Changing a nanobody against a putative gamma-glutamylcyclotransferase

The surface this nanobody covers is a patch of helices and loops, with acidic, aromatic and small nonpolar side chains, on a putative gamma-glutamylcyclotransferase from Actinocorallia. Every structure and binding verdict here comes from computation, not experiment.

The target, possibly one domain of the protein: MPDLFVYGTLRFPEILEALLGRVPRLSPASADGWRVAALPGLAYPGLVRAEGRAEGLVVEGLAEAELEILHAYEDDDYTVETVPLTDGRRALAYVWRHAALPDAWDPAAFDVAAWVPVCVAFRAELPRDRAPREAG

The starting nanobody: QVQLQESGGGLVQPGGSLRLSCTASESNHRKFVMGWYRQISGKERELVARIRGRRYSTDYSDSVKGRFTITRDNTKNTVYLQMNSLKRGDTAVYYCNAVRMANFQLLRIWGQGTQVTVSS

The predicted pose of the binder on its target:
């Protein structure tokens, strides 16, 4: 399974716990040529191309079913792209599809505690995948 | 704001088939976990089937598994419930439902419901 680079709400262990029922291994990571942008009217950010460096974490050891949960969480507003990281790794990332603000998104200002129960409720609404197909 | 319109209900004999449709108003339906619930007279609404996103992950209640199939046509903003091998116990009002995350809240939208009656 590929690694996942997270820079927004998924960078918080509490959110990963709420969605997956565990905290996967996390390691610091950065991506050149990207920025973590504030978004119009939204509390959560987007990754967009720009001069600069996006800071985040790599989520390691995701099962296919877990990655599908995260894809559902991010859904149609993001595309999944492979992004080279500054340490030489390549990881999947959720890239924002729409207009973004020029302002940087500040993770320290995000109300993680208020977001957790929404994630728990959303996870309970997702279809329960019984057996993810193992790629041959 | 998204609105949901159900169609396809009706009267059918046991063992018969019906196909329900739920069309979302324009925009954003793909962001929703879409599904069908039903309300049997005198009981609470219960999950029948749900489907999410661009990848078709699905879930069914045990009472309909193997008989009902949920599908999605994103070009028509429509979710379908194919109901085969219908039984008298499937008689209910069927409601389309859509759920998504928003800023610090969960949004849930219900359709108006469509009646399915098996051999009454």

Numbering runs sequentially along each chain, not by an antibody scheme. Changes always name binder residues, and the partners they contact belong to the target. Each mutant is made from, and compared with, the baseline: the best design so far.

1. Q: Binder D59 rests on target P127 and hydrogen-bonds to the R128 backbone, while binder R108 forms a salt bridge with E125. What does D59N + R108K do? A: The modelled interaction gets weaker, so the baseline stays. K108 keeps the bridge and N59 still meets P127, but the backbone bond disappears, which may explain the loss.

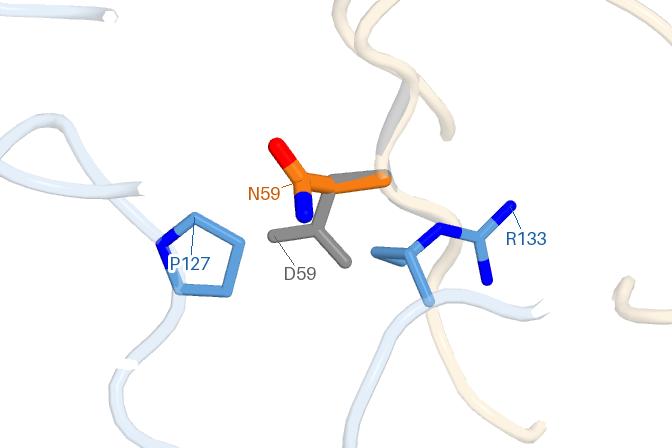
D59N near target P127 and R133, with the old binder laid onto the new pose; in close-ups the old side chain is gray, the new one orange and the target blue. Dashes in these pictures mark polar contacts in a single prediction; the text counts only contacts that most of the models share.

2. Q: Binder R30 pairs with target D76, and M101 nestles against Y73, W115, V118, C119 and F122. How does R30Y + M101W fare? A: It is a poorer predicted binder. Y30 loses the salt bridge. W101 bonds to the Y73 backbone but leaves W115 and C119, and the pose shifts, suggesting that the indole is too bulky here.

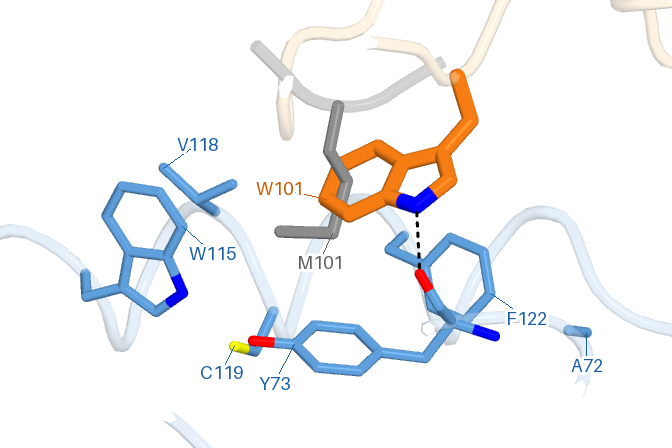
M101W with target Y73, W115, V118, C119 and F122.

3. Q: What about D59S + L106M, replacing the binder's link to the R128 backbone and the leucine lying on target A121 and F122? A: The pair is predicted to be damaging. M106 keeps the leucine's partners and adds E125, but S59 only grazes P127 and drops the backbone bond, a plausible cost.

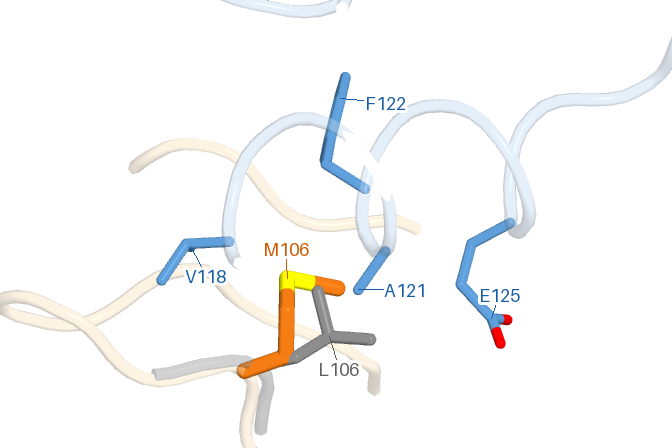
L106M with target A121, F122 and E125.

4. Q: Binder G53 has no steady partner, N103 bonds to the backbone of target G41 and A43, and F104 sits among A43, F110, D111, A114 and W115. What follows from G53N + N103V + F104Q? A: The modelled interaction gets far weaker, and no reliable pose emerges. Valine lacks a hydrogen-bonding side chain and glutamine lacks a ring, so either could be responsible, as could crowding at 53.

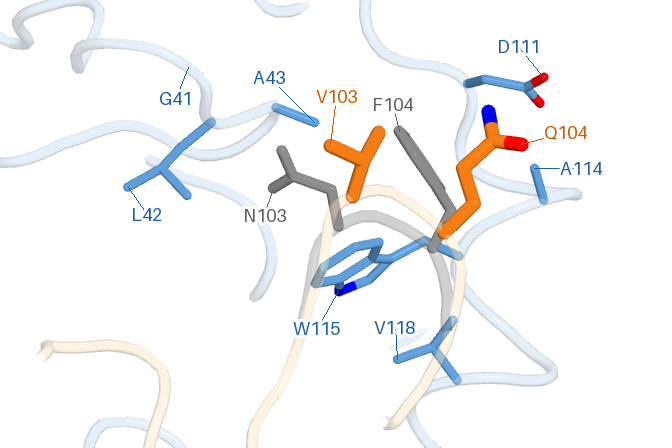
F104Q and N103V with target G41, A43, D111 and W115.

5. Q: Binder V33 touches target F122, and N103 holds the loop from G41 to A43. How does V33F + N103I compare? A: It is a far poorer predicted binder, again without a trustworthy pose. Isoleucine cannot reproduce asparagine's hydrogen bonds, and phenylalanine may not fit the valine's space.

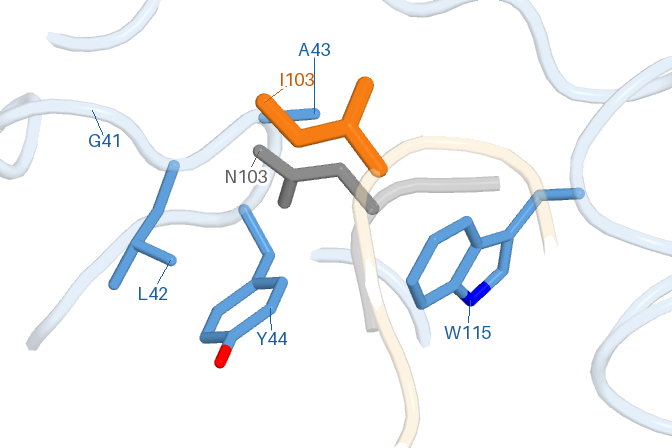
N103I with target G41, L42 and A43.

6. Q: Binder H29 makes no lasting contact, while M101 occupies the hydrophobic patch around target W115. What does H29S + M101L bring? A: The pair is predicted to be advantageous and becomes the baseline. S29 also stays clear of the target, and L101 keeps Y73, W115, V118 and F122. Leucine may fill the space with less flexibility than methionine, though the contacts alone show no gain.

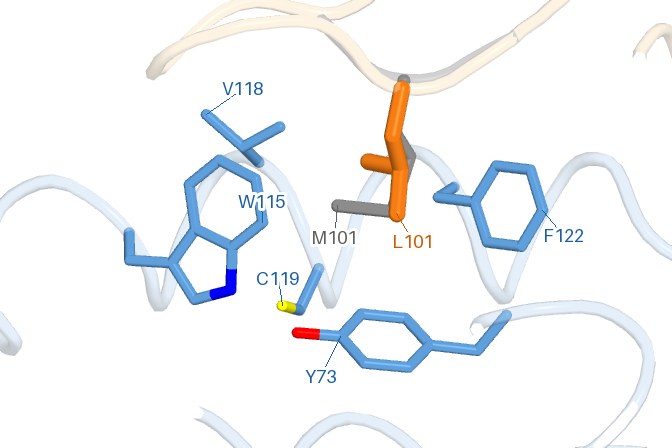
M101L with target Y73, W115, V118 and F122.

7. Q: Binder R52 lies against target A72 and P127, and S57 now touches P127. What happens with R52N + S57R? A: The modelled interaction gets stronger, and both changes carry forward. N52 retains P127, while R57 forms a salt bridge with E68. Moving the positive charge to where it finds an acidic partner probably helps.

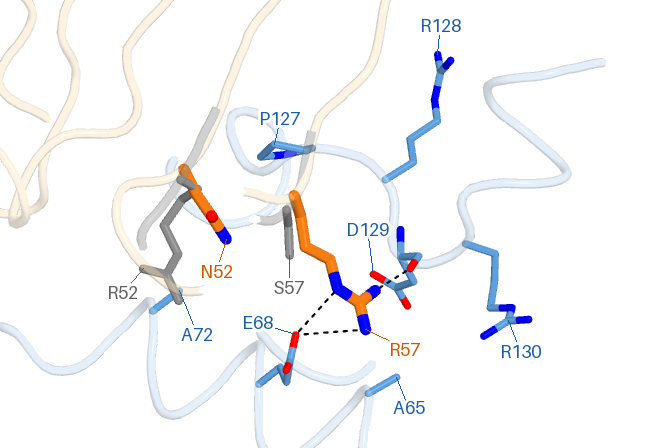
R52N and S57R with target E68, A72 and P127.

8. Q: In this baseline, binder V33 brushes target E125, L126 and P127, and T58 brushes P127. How does V33K + T58Y do? A: The changes are predicted to be severely damaging. K33 reaches the backbone of A72 and E74, Y58 finds no steady partner, and the pose shifts. Binder R30 and R50 lose their links to D76 and A124, so the long lysine may gain its bonds by displacing others.

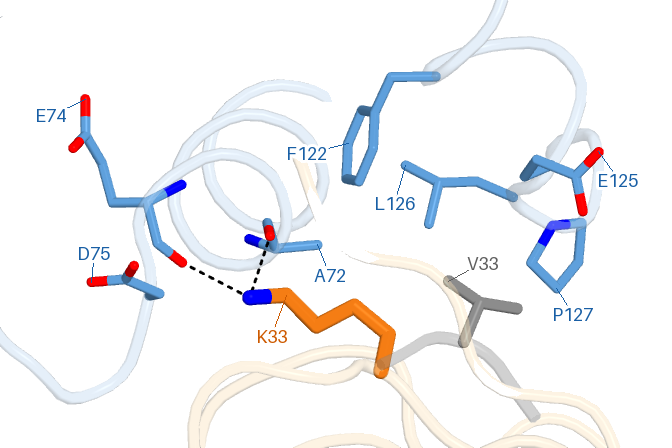
V33K with target A72, E74 and F122.

9. Q: Binder R30 bridges to target D76, T58 skims P127, and F104 lies between A43 and the F110 to W115 stretch. What comes of R30G + T58A + F104Y? A: This better predicted binder becomes the baseline. Y104 keeps the ring's contacts and adds a hydrogen bond to the D111 backbone, plausibly through its hydroxyl. That may outweigh losing the D76 bridge and L101's contact with V118, though no change is tested alone.

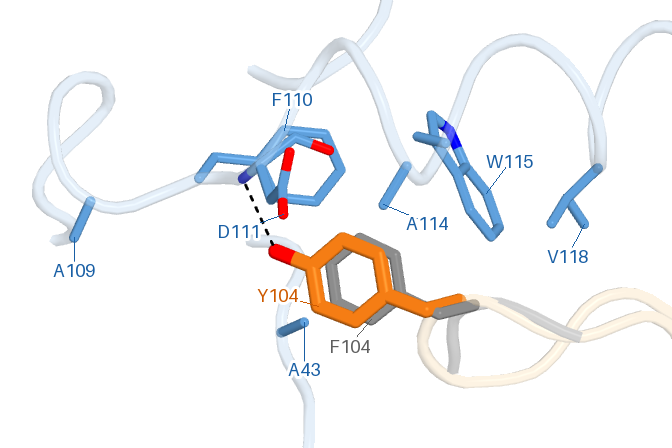
F104Y with target A43, F110, D111, A114 and W115.

10. Q: Binder N28 lightly touches target D76 and D77, while R57 pairs with E68 and rests on P127 and D129. What is the effect of N28H + R57Y? A: The pair is predicted to be tolerated, with about the same result, and the baseline stays. H28 has no regular partner. Y57 lies along E68, P127, D129 and R130, so broad packing may substitute for the salt bridge.

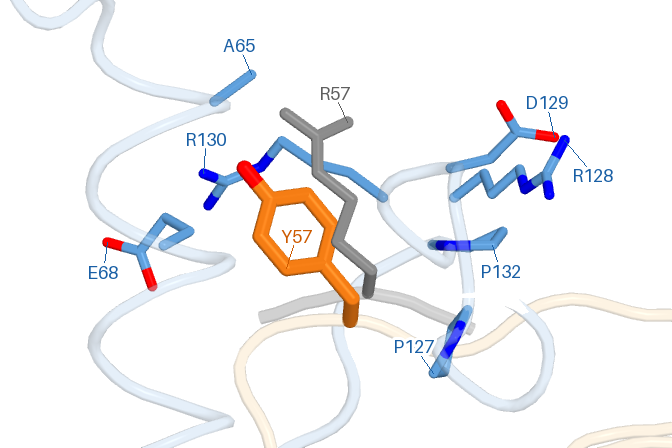
R57Y with target E68, P127, D129 and R130.

11. Q: Binder R54 now bonds to the backbone of target H71, L106 covers A121 and F122, and R108 pairs with E125. What does R54G + L106R + R108N do? A: The modelled interaction gets much weaker. R106 takes over the E125 bridge, N108 loses contact, and G54 makes a backbone bond to D75. These apparently fail to replace the leucine's packing and the hold on H71.

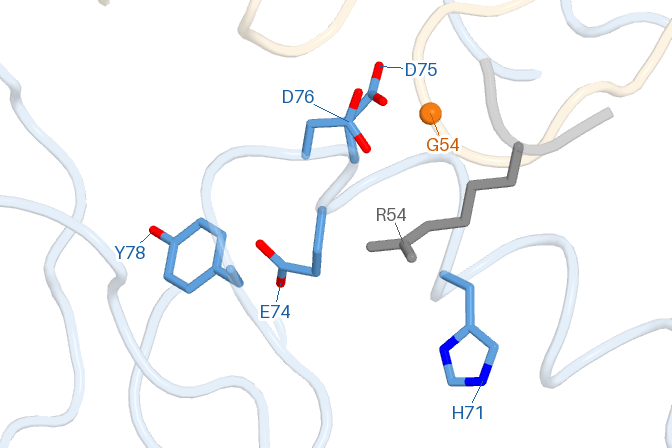
R54G with target H71 and D75.

12. Q: Binder R50 hydrogen-bonds to the backbone of target A124, E125 and L126, and R108 pairs with the E125 side chain. How does R50E + R108L fare? A: A far poorer predicted binder results. E50 keeps only P127, L108 touches E125 without a salt bridge, and the pose moves. Backbone carbonyls and a carboxylate need hydrogen-bond donors, so removing both arginines probably leaves them unsatisfied.

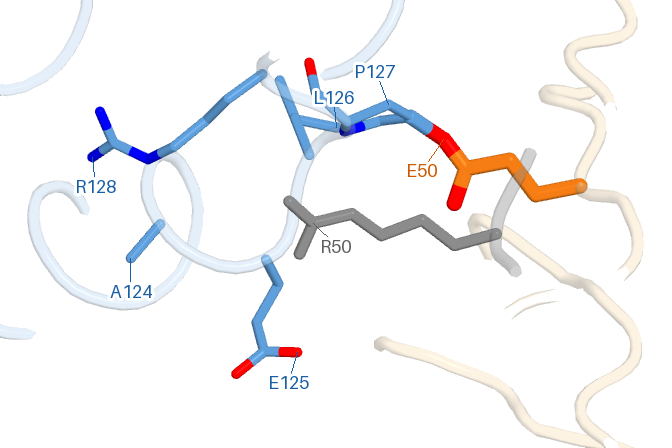
R50E with target A124, E125, L126 and P127.

13. Q: Binder V33 only skims target F122 and E125 to P127, and Y56 has no stable contact. What about V33A + Y56E? A: The pair is predicted to be very damaging. A33 loses touch, and E56 makes a backbone bond with A131. Binder K31 and R50 lose their links to D77 and A124. The replaced residues may support the binding loops, but the contacts do not explain so large a drop.

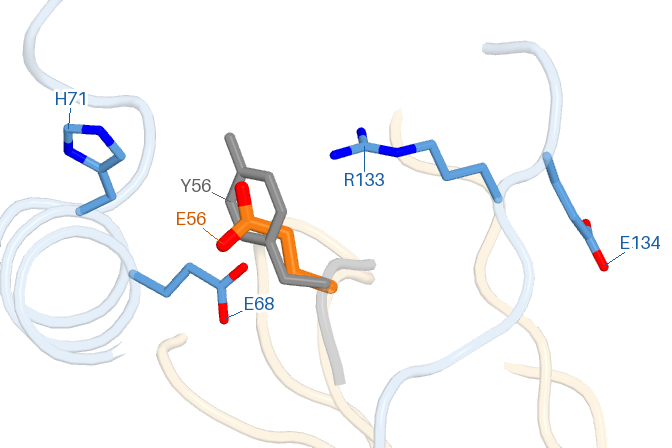
Y56E with target E68, H71, R133 and E134.

14. Q: Binder G30 is in faint contact with target D76, as A58 is with P127 and P132. What follows from G30P + A58F? A: The modelled interaction gets weaker. P30 settles on D76, while F58 meets A131 and makes a backbone bond with D129. Despite these additions, binder R50 loses its A124 bond, perhaps because the larger residues disturb the fit.

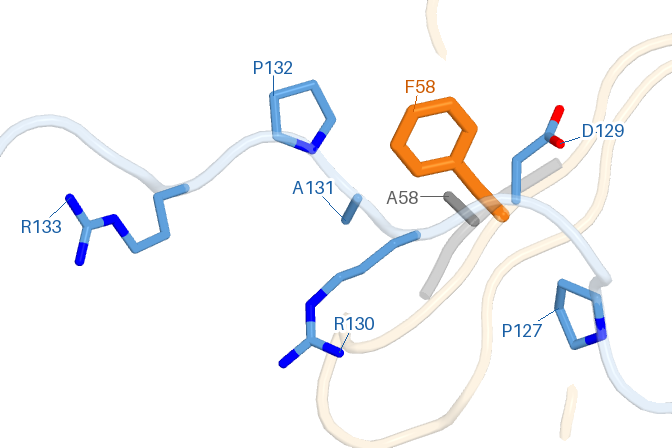
A58F with target P127, D129, A131 and P132.

15. Q: Binder L101 contacts target Y73, W115 and F122, and N103 bonds to the G41 and A43 backbone. How does L101W + N103M compare? A: It is a poorer predicted binder. W101 bonds to the Y73 backbone but misses W115, M103 retains only L42, and the pose shifts, pulling binder Y104 off A43. Extra bulk and lost hydrogen bonds could both contribute.

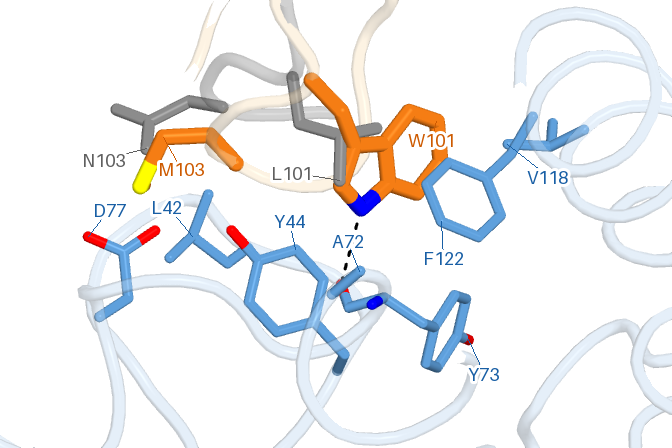
L101W and N103M with target L42, Y73, V118 and F122, the old binder laid onto the new pose.

16. Q: Binder I51 grazes target P127, D59 bonds to the R128 backbone, and L106 rests on A121 and F122. What does I51F + D59Q + L106F bring? A: The modelled interaction gets far weaker. F51 has no steady partner, Q59 loses the backbone bond, and F106 spreads onto V118 and E125. The pose shifts, possibly to accommodate the rings, and binder K31 trades D77 for E74.

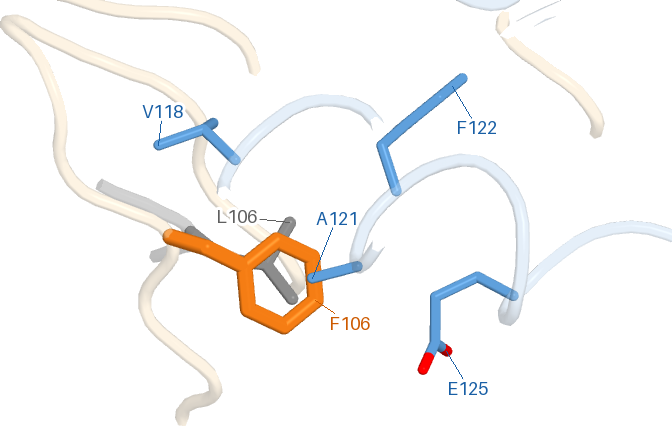
L106F with target V118, A121, F122 and E125.

17. Q: Binder N52 and D59 both touch target P127, and D59 also holds the R128 backbone. What happens with N52Y + D59P? A: The changes are predicted to be highly damaging. Y52 adds A72 and L126, but P59 lacks the R128 bond, and binder K31 and R50 lose their links to D77 and A124. Added packing seems a poor exchange for these polar contacts.

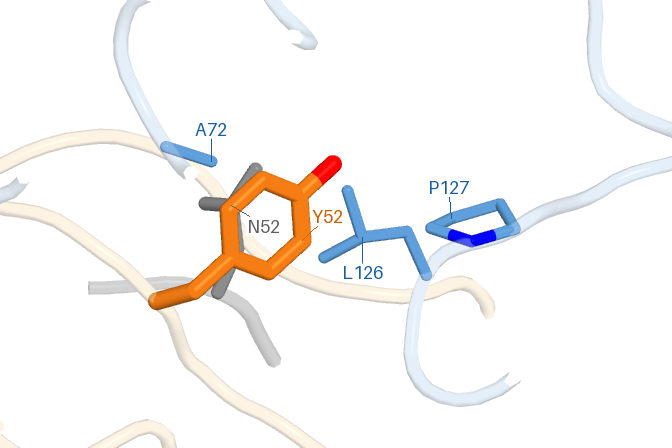
N52Y with target A72, L126 and P127.

18. Q: Binder L101 sits against target Y73, W115 and F122, with N103 on the G41 to A43 loop. How does L101Y + N103L do? A: This is a much poorer predicted binder. Y101 touches V118 and F122 but leaves Y73 and W115, L103 keeps only L42, and the pose shifts. A ring at 101 and a nonpolar residue at 103 again appear to fit badly.

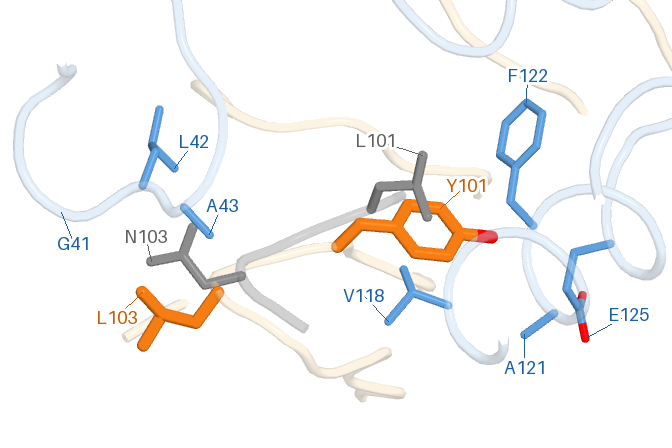
L101Y and N103L with target L42, V118 and F122.

The best design overall is mutant 9, carrying H29S + R30G + R52N + S57R + T58A + M101L + F104Y. It is a far better predicted binder than the start, and its interface is modelled with confidence.

Its sequence: QVQLQESGGGLVQPGGSLRLSCTASESNSGKFVMGWYRQISGKERELVARINGRRYRADYSDSVKGRFTITRDNTKNTVYLQMNSLKRGDTAVYYCNAVRLANYQLLRIWGQGTQVTVSS

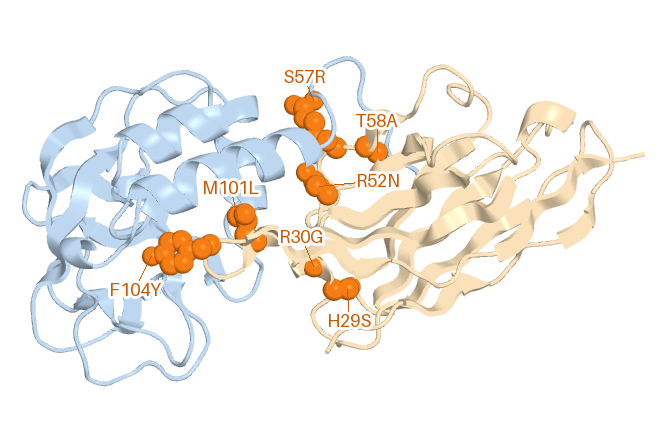
The final complex, target pale blue and binder pale orange, with side chains that differ from the start as orange spheres.

What does this target want? Since changes always come in groups, each preference is an inference. In the binder's CDR3, the predictions favor a medium-sized aliphatic side chain at 101 against target Y73, W115 and F122, and leucine at 106 over A121 and F122. They favor asparagine at 103 for the G41 and A43 backbone, and an aromatic ring at 104, with tyrosine also bonding to D111.

Elsewhere the predictions favor polar partners: binder R50 for the target's A124 to L126 backbone, R108 for E125, D59 for the R128 backbone, R54 for H71 and K31 for D77. A compact asparagine suits 52, while 57 accepts arginine or tyrosine near E68. The salt bridge from 30 to D76 appears dispensable.

The predictions disfavor rings at 101 and 58, nonpolar residues at 103, a negative charge at 50, and every replacement tried for V33 or D59. New contacts tend to go with poorer predictions when they shift the pose or cost existing hydrogen bonds to the target's backbone.